How does a binder grip a surface where a few greasy side chains lie among acids and amides that are already content in water? That is the problem at this site on a bacterial DUF3293 domain-containing protein, and the binder is a nanobody.

The target: MMNTIYLNTHFKSEANINDWPNDFAIITAYATTGEYWSEQQNKTADSALEGELKEHFNWVKRITGYSPQSGHSEPGWAVNSDWSQACDIGVQFKQDAIYYVSNNILTVSYCDERRKEVYVGKFLERLTHCGG

The starting nanobody: QVQLVESGGGLVQAGGSLRLSCAASGRTFSIAAMGWFRQAPGKERESVAAITRAFGTTHYADSVKGRFTISRDNSKNTVYLQMNSLKPEDTAVYYCAAERVTGGSGRLTYQYWGQGTQVTVSS

This is the structural model for those sequences.
């Protein structure tokens, strides 16, 4: 059963991103729900994820996931990986779940043996630009 | 949990080649890396090679660089060790091992081990 918190997520990006691929993942390295990491631990993990992604992929963009209800947000990365690899990256970075976008359809998947794409909504309808 | 099964060991002349295989089964999506270790009689077990699941990053012991190649097939949950230019000092029991990510520390440790496969290199 998919945690309903994951079904409410929206995203913020820089306004100048106009070249979204048809298929990409959204992955964070911040501590998962129910864990508490220091700000420095989160930033260290985020930098490590950025480094690995930029070394292996040619389209990597900053994106932030947030809850419209609570305002809680976590920085992450949009990356042109395939879905299975995105789940494996999630495991490496201790993530419960990752998001995937295919032809504007947004899904969420647990990274472990429960992995399967669960519909969330349309990506562009859940995207806002930060900093206006 | 995870089970690991090695195959491909045997007796080979110095200068020859062998290919080891390790198939993983069970809860394999939680495995972050797989690797090979070896232990010769009277010596401590040593790391030989490792490969990560997500990015395929490889690591090798200095003593095998240029001669051994680790590779993977994630669709079969299998890693391979191609061993070329074998020397008598490569004689050992070779063990497959798998690392899982546990806890919040980020440190990986090998949690699952195969039974081992004997490689004997005669001069």
């Amino acid at each position: 059963m998919m945690n309903t918190i994951y079904l409410n997520t929206h995203f913020k990006s820089e306004a100048n991103i106009n070249d979204w691929p048809n298929d990409f993942a959204i992955i964070t390295a911040y501590a998962t729900t129910g864990e508490y990491w220091s700000e420095q631990q989160n930033k260290t993990a985020d930098s490590a994820l950025e480094g690995e992604l930029k070394e292996h992929f040619n389209w990597v963009k900053r994106i932030t996931g947030y809850s419209p209800q609570s305002g809680h947000s976590e920085p992450g990365w949009a990356v042109n990986s395939d879905w299975s690899q995105a789940c494996d990256i999630g495991v490496q970075f201790k993530q419960d779940a990752i998001y995937y976008v295919s032809n504007n359809i947004l899904t969420v998947s647990y990274c472990d043996e429960r992995r399967k794409e669960v519909y969330v909504g349309k990506f562009l309808e859940r995207l806002t630009h930060c900093g206006g | 949990q995870v089970q690991l099964v090695e195959s491909g060991g045997g007796l080979v002349q110095a200068g020859g080649s062998l290919r080891l295989s390790c198939a993983a089964s069970g809860r394999t999506f939680s495995i972050a890396a797989m690797g090979w270790f070896r232990q010769a009689p009277g010596k401590e077990r040593e790391s030989v090679a490792a490969i990560t699941r997500a990015f395929g990053t490889t690591h090798y012991a200095d003593s095998v660089k240029g001669r051994f190649t680790i590779s993977r097939d994630n669709s079969k949950n299998t890693v391979y060790l191609q061993m070329n230019s074998l020397k008598p000092e490569d004689t050992a029991v070779y063990y497959c091992a798998a690392e899982r990510v546990t806890g919040g520390s980020g440190r990986l440790t090998y949690q699952y081990w195969g039974q081992g496969t004997q490689v004997t290199v005669s001069s």

Every structure and outcome here is computed by prediction, and none is measured. Numbering runs sequentially along each chain, without an antibody scheme. Mutations are always in the binder, and each variant is made from and compared with the running best, initially the starting design.

Q: S30 in CDR1 grazes target V91 and E113, and G104 in CDR3 grazes target K94. Are S30->G and G104->F bad news for binding?

A: Yes, the prediction is bad news. F104 only brushes target W37, Q41, T44 and A45, perhaps costing flexibility without burying its ring.

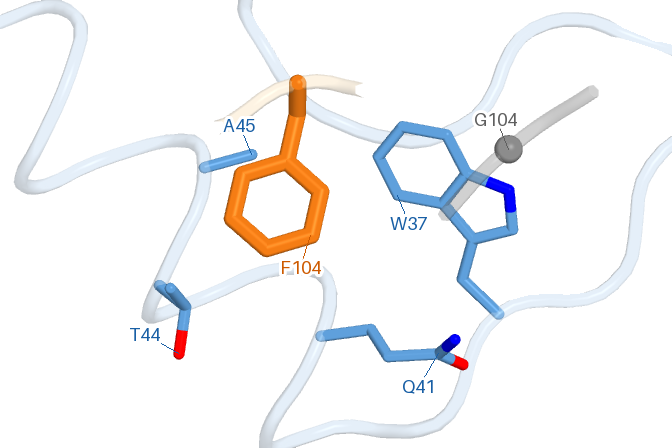
G104->F near target W37 and Q41, with the old side chain gray, the new orange and target residues blue. Only one of the repeated predictions is pictured each time, with dashes for its possible hydrogen bonds; the text goes by what most predictions agree on, which may be fewer bonds.

Q: Neither T52 in CDR2 nor L108 in CDR3 keeps a contact with the target. Pick the word for binding after T52->I and L108->N: stronger or weaker?

A: Stronger, as modelled, and both are kept. I52 brushes target Q92, N108 stays clear, and binder framework residue K76 gains a salt bridge to target D88. A small shift in seating may explain the gain.

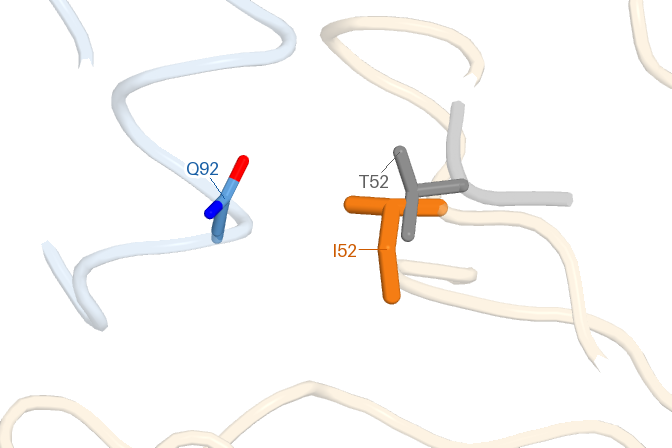
T52->I beside target Q92.

Q: In CDR2, I52 brushes target Q92 and R53 salt-bridges target D88; in CDR3, R100 grazes target V91. What would you expect I52->R, R53->H and R100->N to do to binding?

A: Probably weaken it greatly, as no reliable complex is predicted. Histidine, shorter and mostly neutral, is likely a poor partner for the aspartate, though the three mutations cannot be separated.

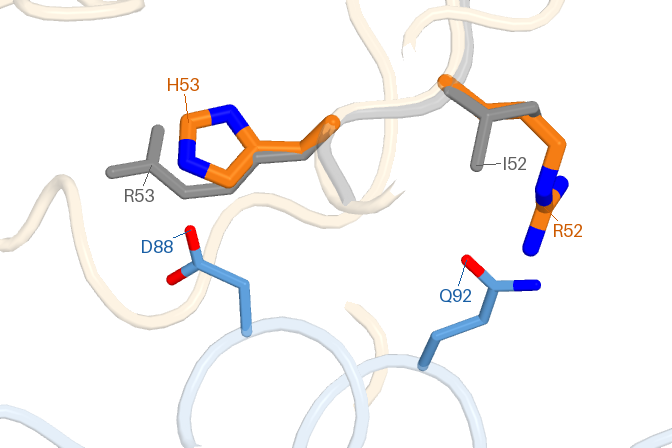
R53->H and I52->R with target D88 and Q92.

Q: S30 lightly touches target V91 and E113, while G103 in CDR3 has no lasting contact. In which direction do S30->G and G103->R push binding?

A: Nowhere; predicted binding stays about put. G30 makes a backbone hydrogen bond to target E113, but R103 only skims target T32 and E35, apparently too loosely to pair charges.

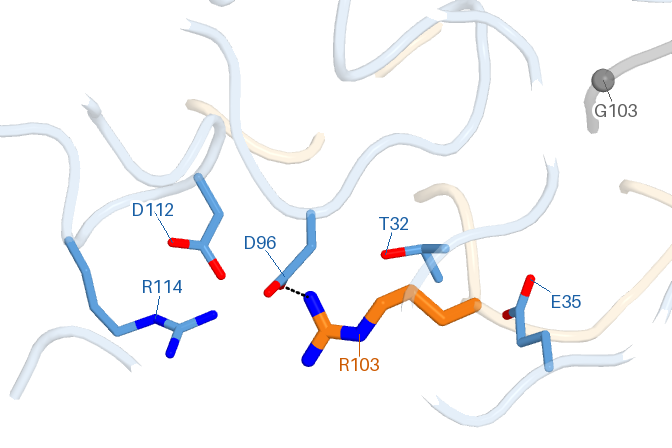
G103->R near target T32 and E35.

Q: V101 in CDR3 grazes target V91, Q92 and K94. How would you characterise the impact on the bound state of V101->P together with S30->G and G103->R?

A: The modelled bound state is stabilised, and all three are kept. P101 rests against target V91 and K94. R103 now salt-bridges target E35, lies against target T32 and K94, and hydrogen-bonds to the latter's backbone. Only proline distinguishes this variant from the previous one, so it makes the difference here, plausibly by stiffening CDR3 in a fitting shape.

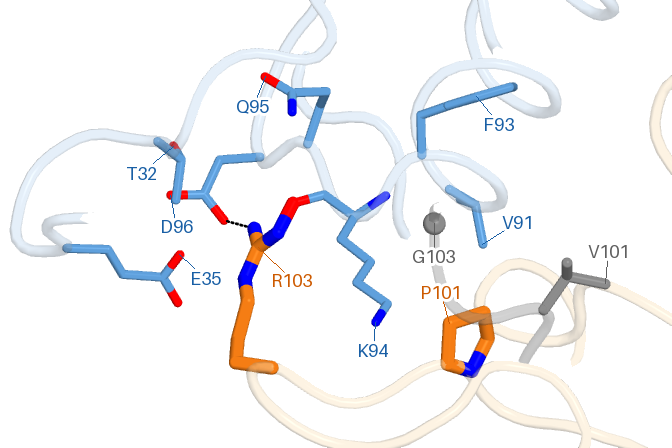
G103->R and V101->P with target E35, V91 and K94.

Q: G30 skims target V91 and E113, and S105 in CDR3 has a backbone hydrogen bond to target K94. Hypothetically, would G30->P and S105->P make binding worse or better?

A: Neither, by prediction. P30 meets target V91 and D112, and P105 meets target W37 and Q41. CDR1 loses some packing on target E113 and R115, which may cancel the gains.

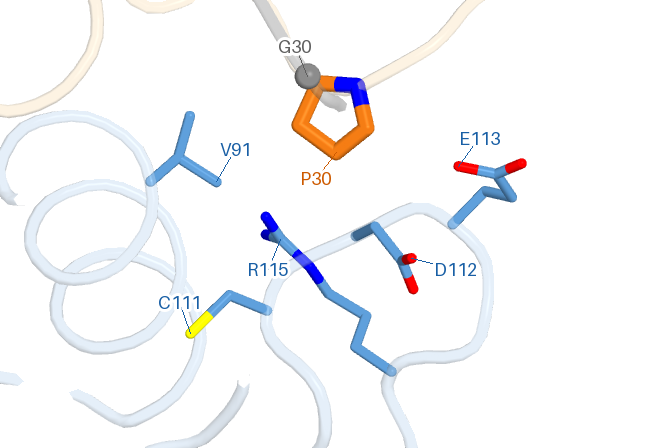
G30->P beside target V91 and D112.

Q: R53 pairs with target D88. Its neighbour A54 nestles against target D88 and I89, with a backbone hydrogen bond to target Q85. May I ask whether R53->H and A54->N are bad news?

A: Yes, very bad for predicted binding, with no dependable placement. Losing the salt bridge, crowding alanine's niche, or both could be responsible.

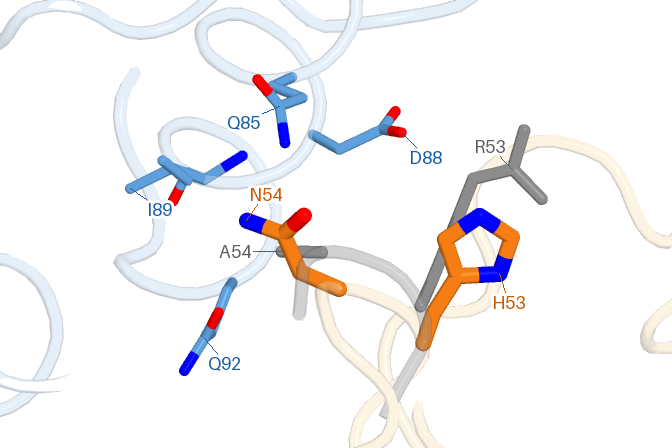
A54->N and R53->H with target Q85, D88 and I89.

Q: F29 in CDR1 lies against target D112, E113 and R115, and A54 against target D88 and I89. Is binding stronger or weaker with F29->W and A54->V?

A: Far weaker in the prediction, which settles on no clear complex. Both mutations add bulk, and branched valine may not fit so close to the target helix.

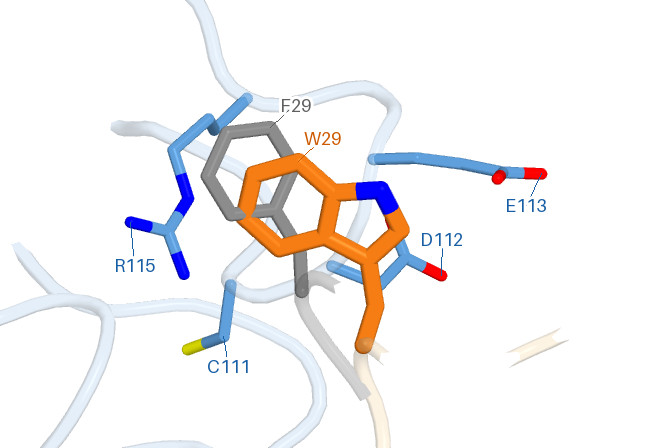
F29->W with target D112, E113 and R115.

Q: F29 also has a backbone hydrogen bond to target E113, while Q111 in CDR3 holds no contact. What would you expect from F29->G and Q111->V?

A: Probably nothing; computed binding is about equal. G29 makes a backbone hydrogen bond to target R115, V111 stays clear, and CDR3 gains hydrogen bonds to target K94. The ring seems dispensable, although these gains may mask its loss.

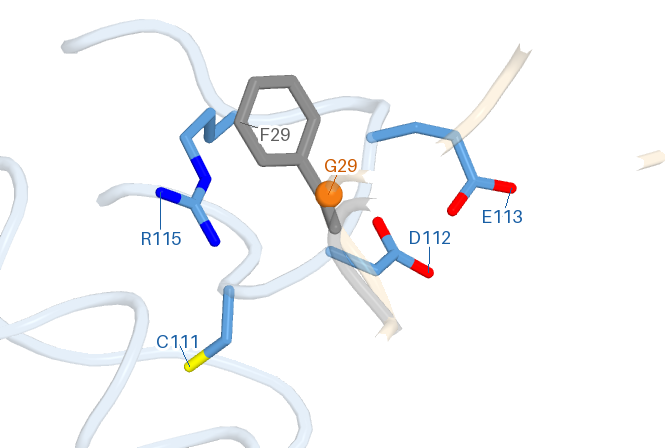
F29->G with target E113 and R115.

Q: F55 in CDR2 sits among target E52, H56, I89 and Q92, and F29 lies along the target's E113 loop. Which way do F29->Y and F55->G push binding?

A: Sharply downward, as predicted, leaving no trustworthy pose. Glycine removes a broad nonpolar surface from between target helices, a likely cause, though tyrosine's hydroxyl may contribute.

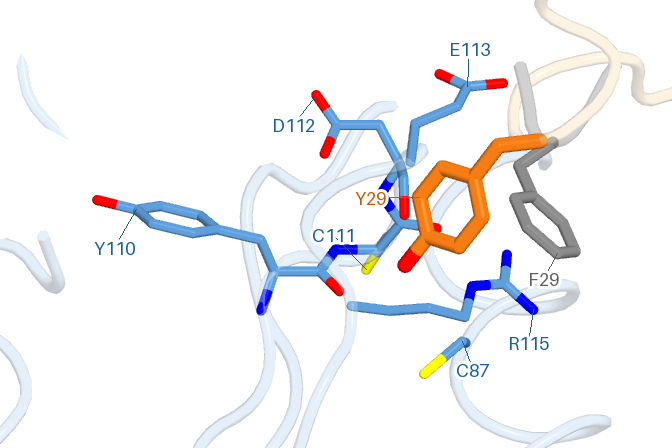
F29->Y laid onto the earlier pose, near target D112, E113 and R115.

Q: R27 in CDR1 leans on target E113, and G30 grazes target V91 and E113. How do R27->P and G30->N affect the bound state?

A: It is predicted to be destabilised. P27 still contacts target E113, and N30 only brushes target V91, D112 and E113. Removing a positive charge beside this acidic loop may be the cost.

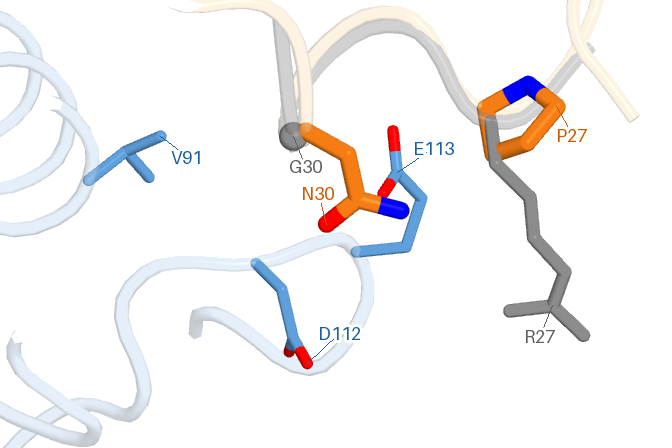
G30->N and R27->P with target V91, D112 and E113.

Q: F55 contacts target E52, H56, I89 and Q92, while R103 engages target T32, E35 and K94. Would F55->Y and R103->H make binding worse or better?

A: Much worse by computation, with no convincing complex. The added hydroxyl may be hard to accommodate against the helices, and histidine probably gives up the salt bridge.

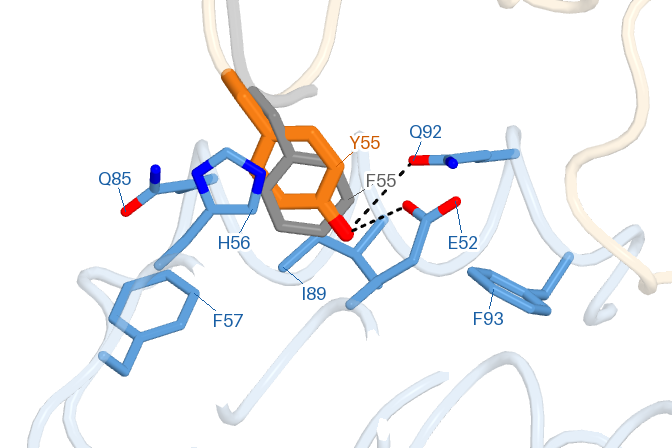
F55->Y among target E52, H56, I89 and Q92.

Q: A54 sits against target D88 and I89, and T57 in CDR2 skims target H56. Are A54->M and T57->V bad news for binding?

A: Yes, predicted binding falls steeply and no firm pose emerges. Every larger residue tried at binder position 54 accompanies such a collapse, suggesting limited room, although none is tested alone.

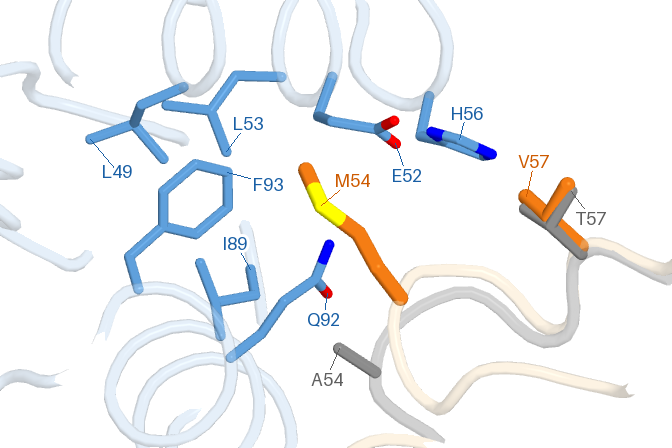
A54->M and T57->V laid onto the earlier pose, near target H56 and I89.

Q: R103 salt-bridges target E35, whereas R107 in CDR3 has no regular partner. Pick the word for R103->G with R107->K: stronger or weaker?

A: Neither; modelled binding is about equal. G103 just reaches target E35, and K107 remains free. New hydrogen bonds from binder G104 to target K94 and binder S105 to target Q41 may compensate, so this salt bridge looks optional.

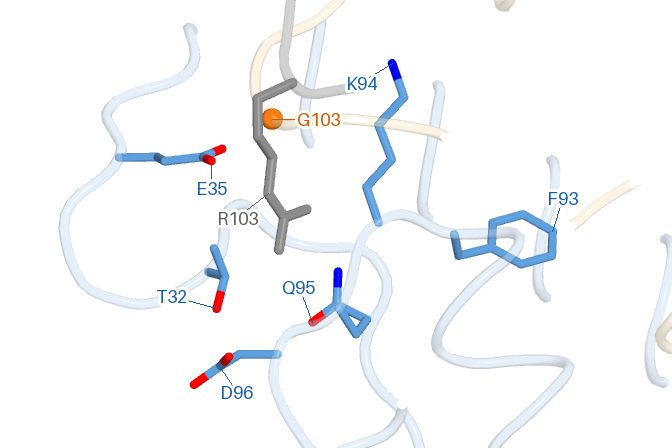
R103->G near target T32, E35 and K94.

Q: F29 covers target D112, E113 and R115, and A32 in CDR1 grazes target V91 and Q92. What would you expect F29->L and A32->R to do to binding?

A: Probably strengthen it, says the prediction, and both are kept. L29 fits against target E113 and R115, with a backbone hydrogen bond to the latter, and R32 rests on target Q92. Binder R27 gains a salt bridge to target E113, while binder F55 trades target Q92 for F57 and Q85. Extra positive charge and a reseated CDR1 may suit this acidic surface.

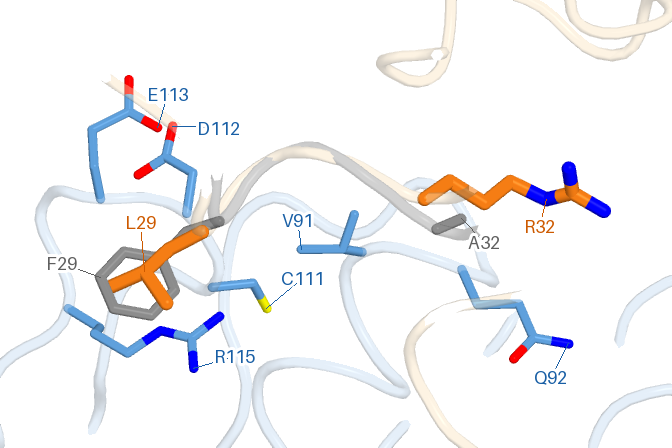
F29->L and A32->R with target Q92, E113 and R115.

Q: L29 holds target E113 and R115, and G30 skims target V91, D112 and E113. In which direction do L29->V and G30->S push binding?

A: Far downward, in the prediction. V29 still packs along that loop and S30 hydrogen-bonds to target E113, but binder R27 and R100 both lose their salt bridges to that glutamate. The hydrogen bond is probably a poor exchange.

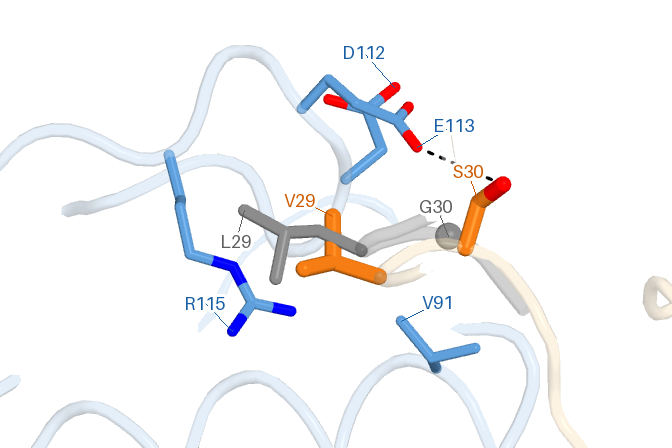
L29->V and G30->S with target D112, E113 and R115.

Q: G30 lies lightly by that same loop, and R100 salt-bridges target E113. How would you characterise the impact of G30->Q and R100->Y?

A: The computed bound state is destabilised. Q30 meets target D112, but Y100 finds no stable partner, and binder L29 loses its hydrogen bond to target R115. The missing charge pair is a plausible cause.

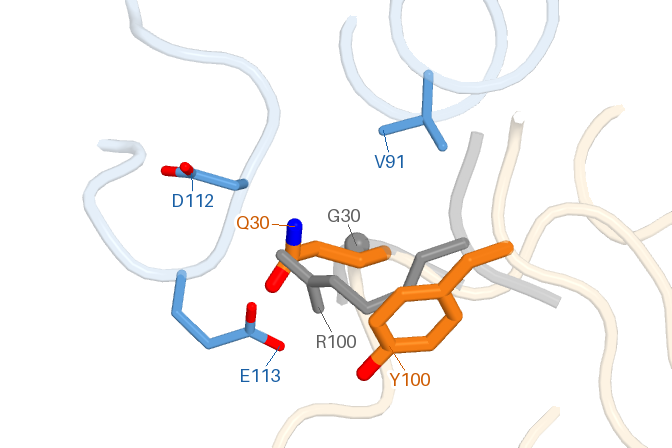
G30->Q and R100->Y with target V91, D112 and E113.

Q: F55 is surrounded by target E52, H56, F57, Q85 and I89, and G106 in CDR3 has a backbone hydrogen bond to target K94. Hypothetically, would F55->K and G106->K make binding worse or better?

A: Far worse, as modelled, with no credible placement. K55 would put a charge in a partly nonpolar hollow, and K106 might repel target K94.

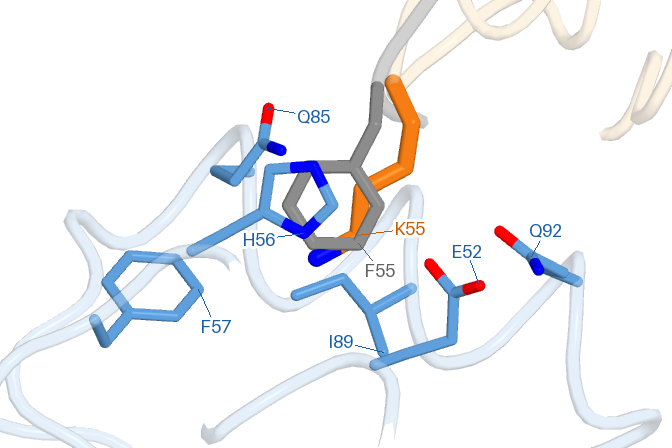
F55->K laid onto the earlier pose, among target E52, H56, F57 and I89.

The overall best carries F29->L, S30->G, A32->R, T52->I, V101->P, G103->R and L108->N, and is predicted to bind far better than the start.

Its sequence: QVQLVESGGGLVQAGGSLRLSCAASGRTLGIRAMGWFRQAPGKERESVAAIIRAFGTTHYADSVKGRFTISRDNSKNTVYLQMNSLKPEDTAVYYCAAERPTRGSGRNTYQYWGQGTQVTVSS

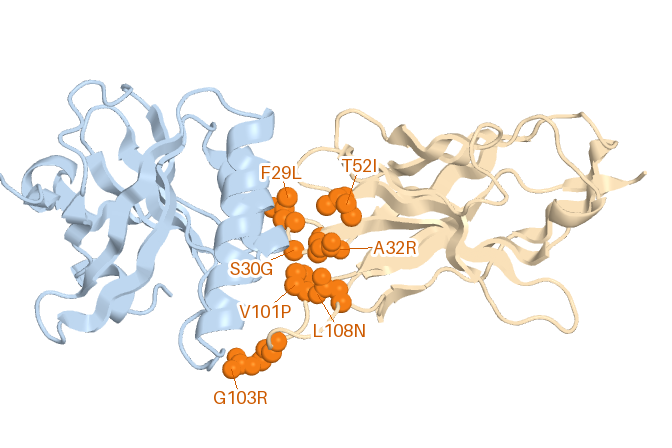
The final complex, target pale blue and binder pale orange, with side chains that differ from the start as orange spheres.

The predictions favor a CDR2 with arginine at 53 for target D88, small alanine at 54, and phenylalanine at 55 against target H56, F57 and I89. They favor binder arginines 27 and 100 around target E113, with leucine at 29, glycine at 30 and arginine at 32 nearby. In CDR3 they favor proline at 101 against target V91, followed by a loop offering backbone hydrogen bonds to target K94; arginine at 103 appears replaceable.

Because mutations come in groups, most single-position lessons are inferences. With that caution, the predictions argue against enlarging binder residue 54, replacing binder F55, or giving up the salt bridges to target D88 and E113.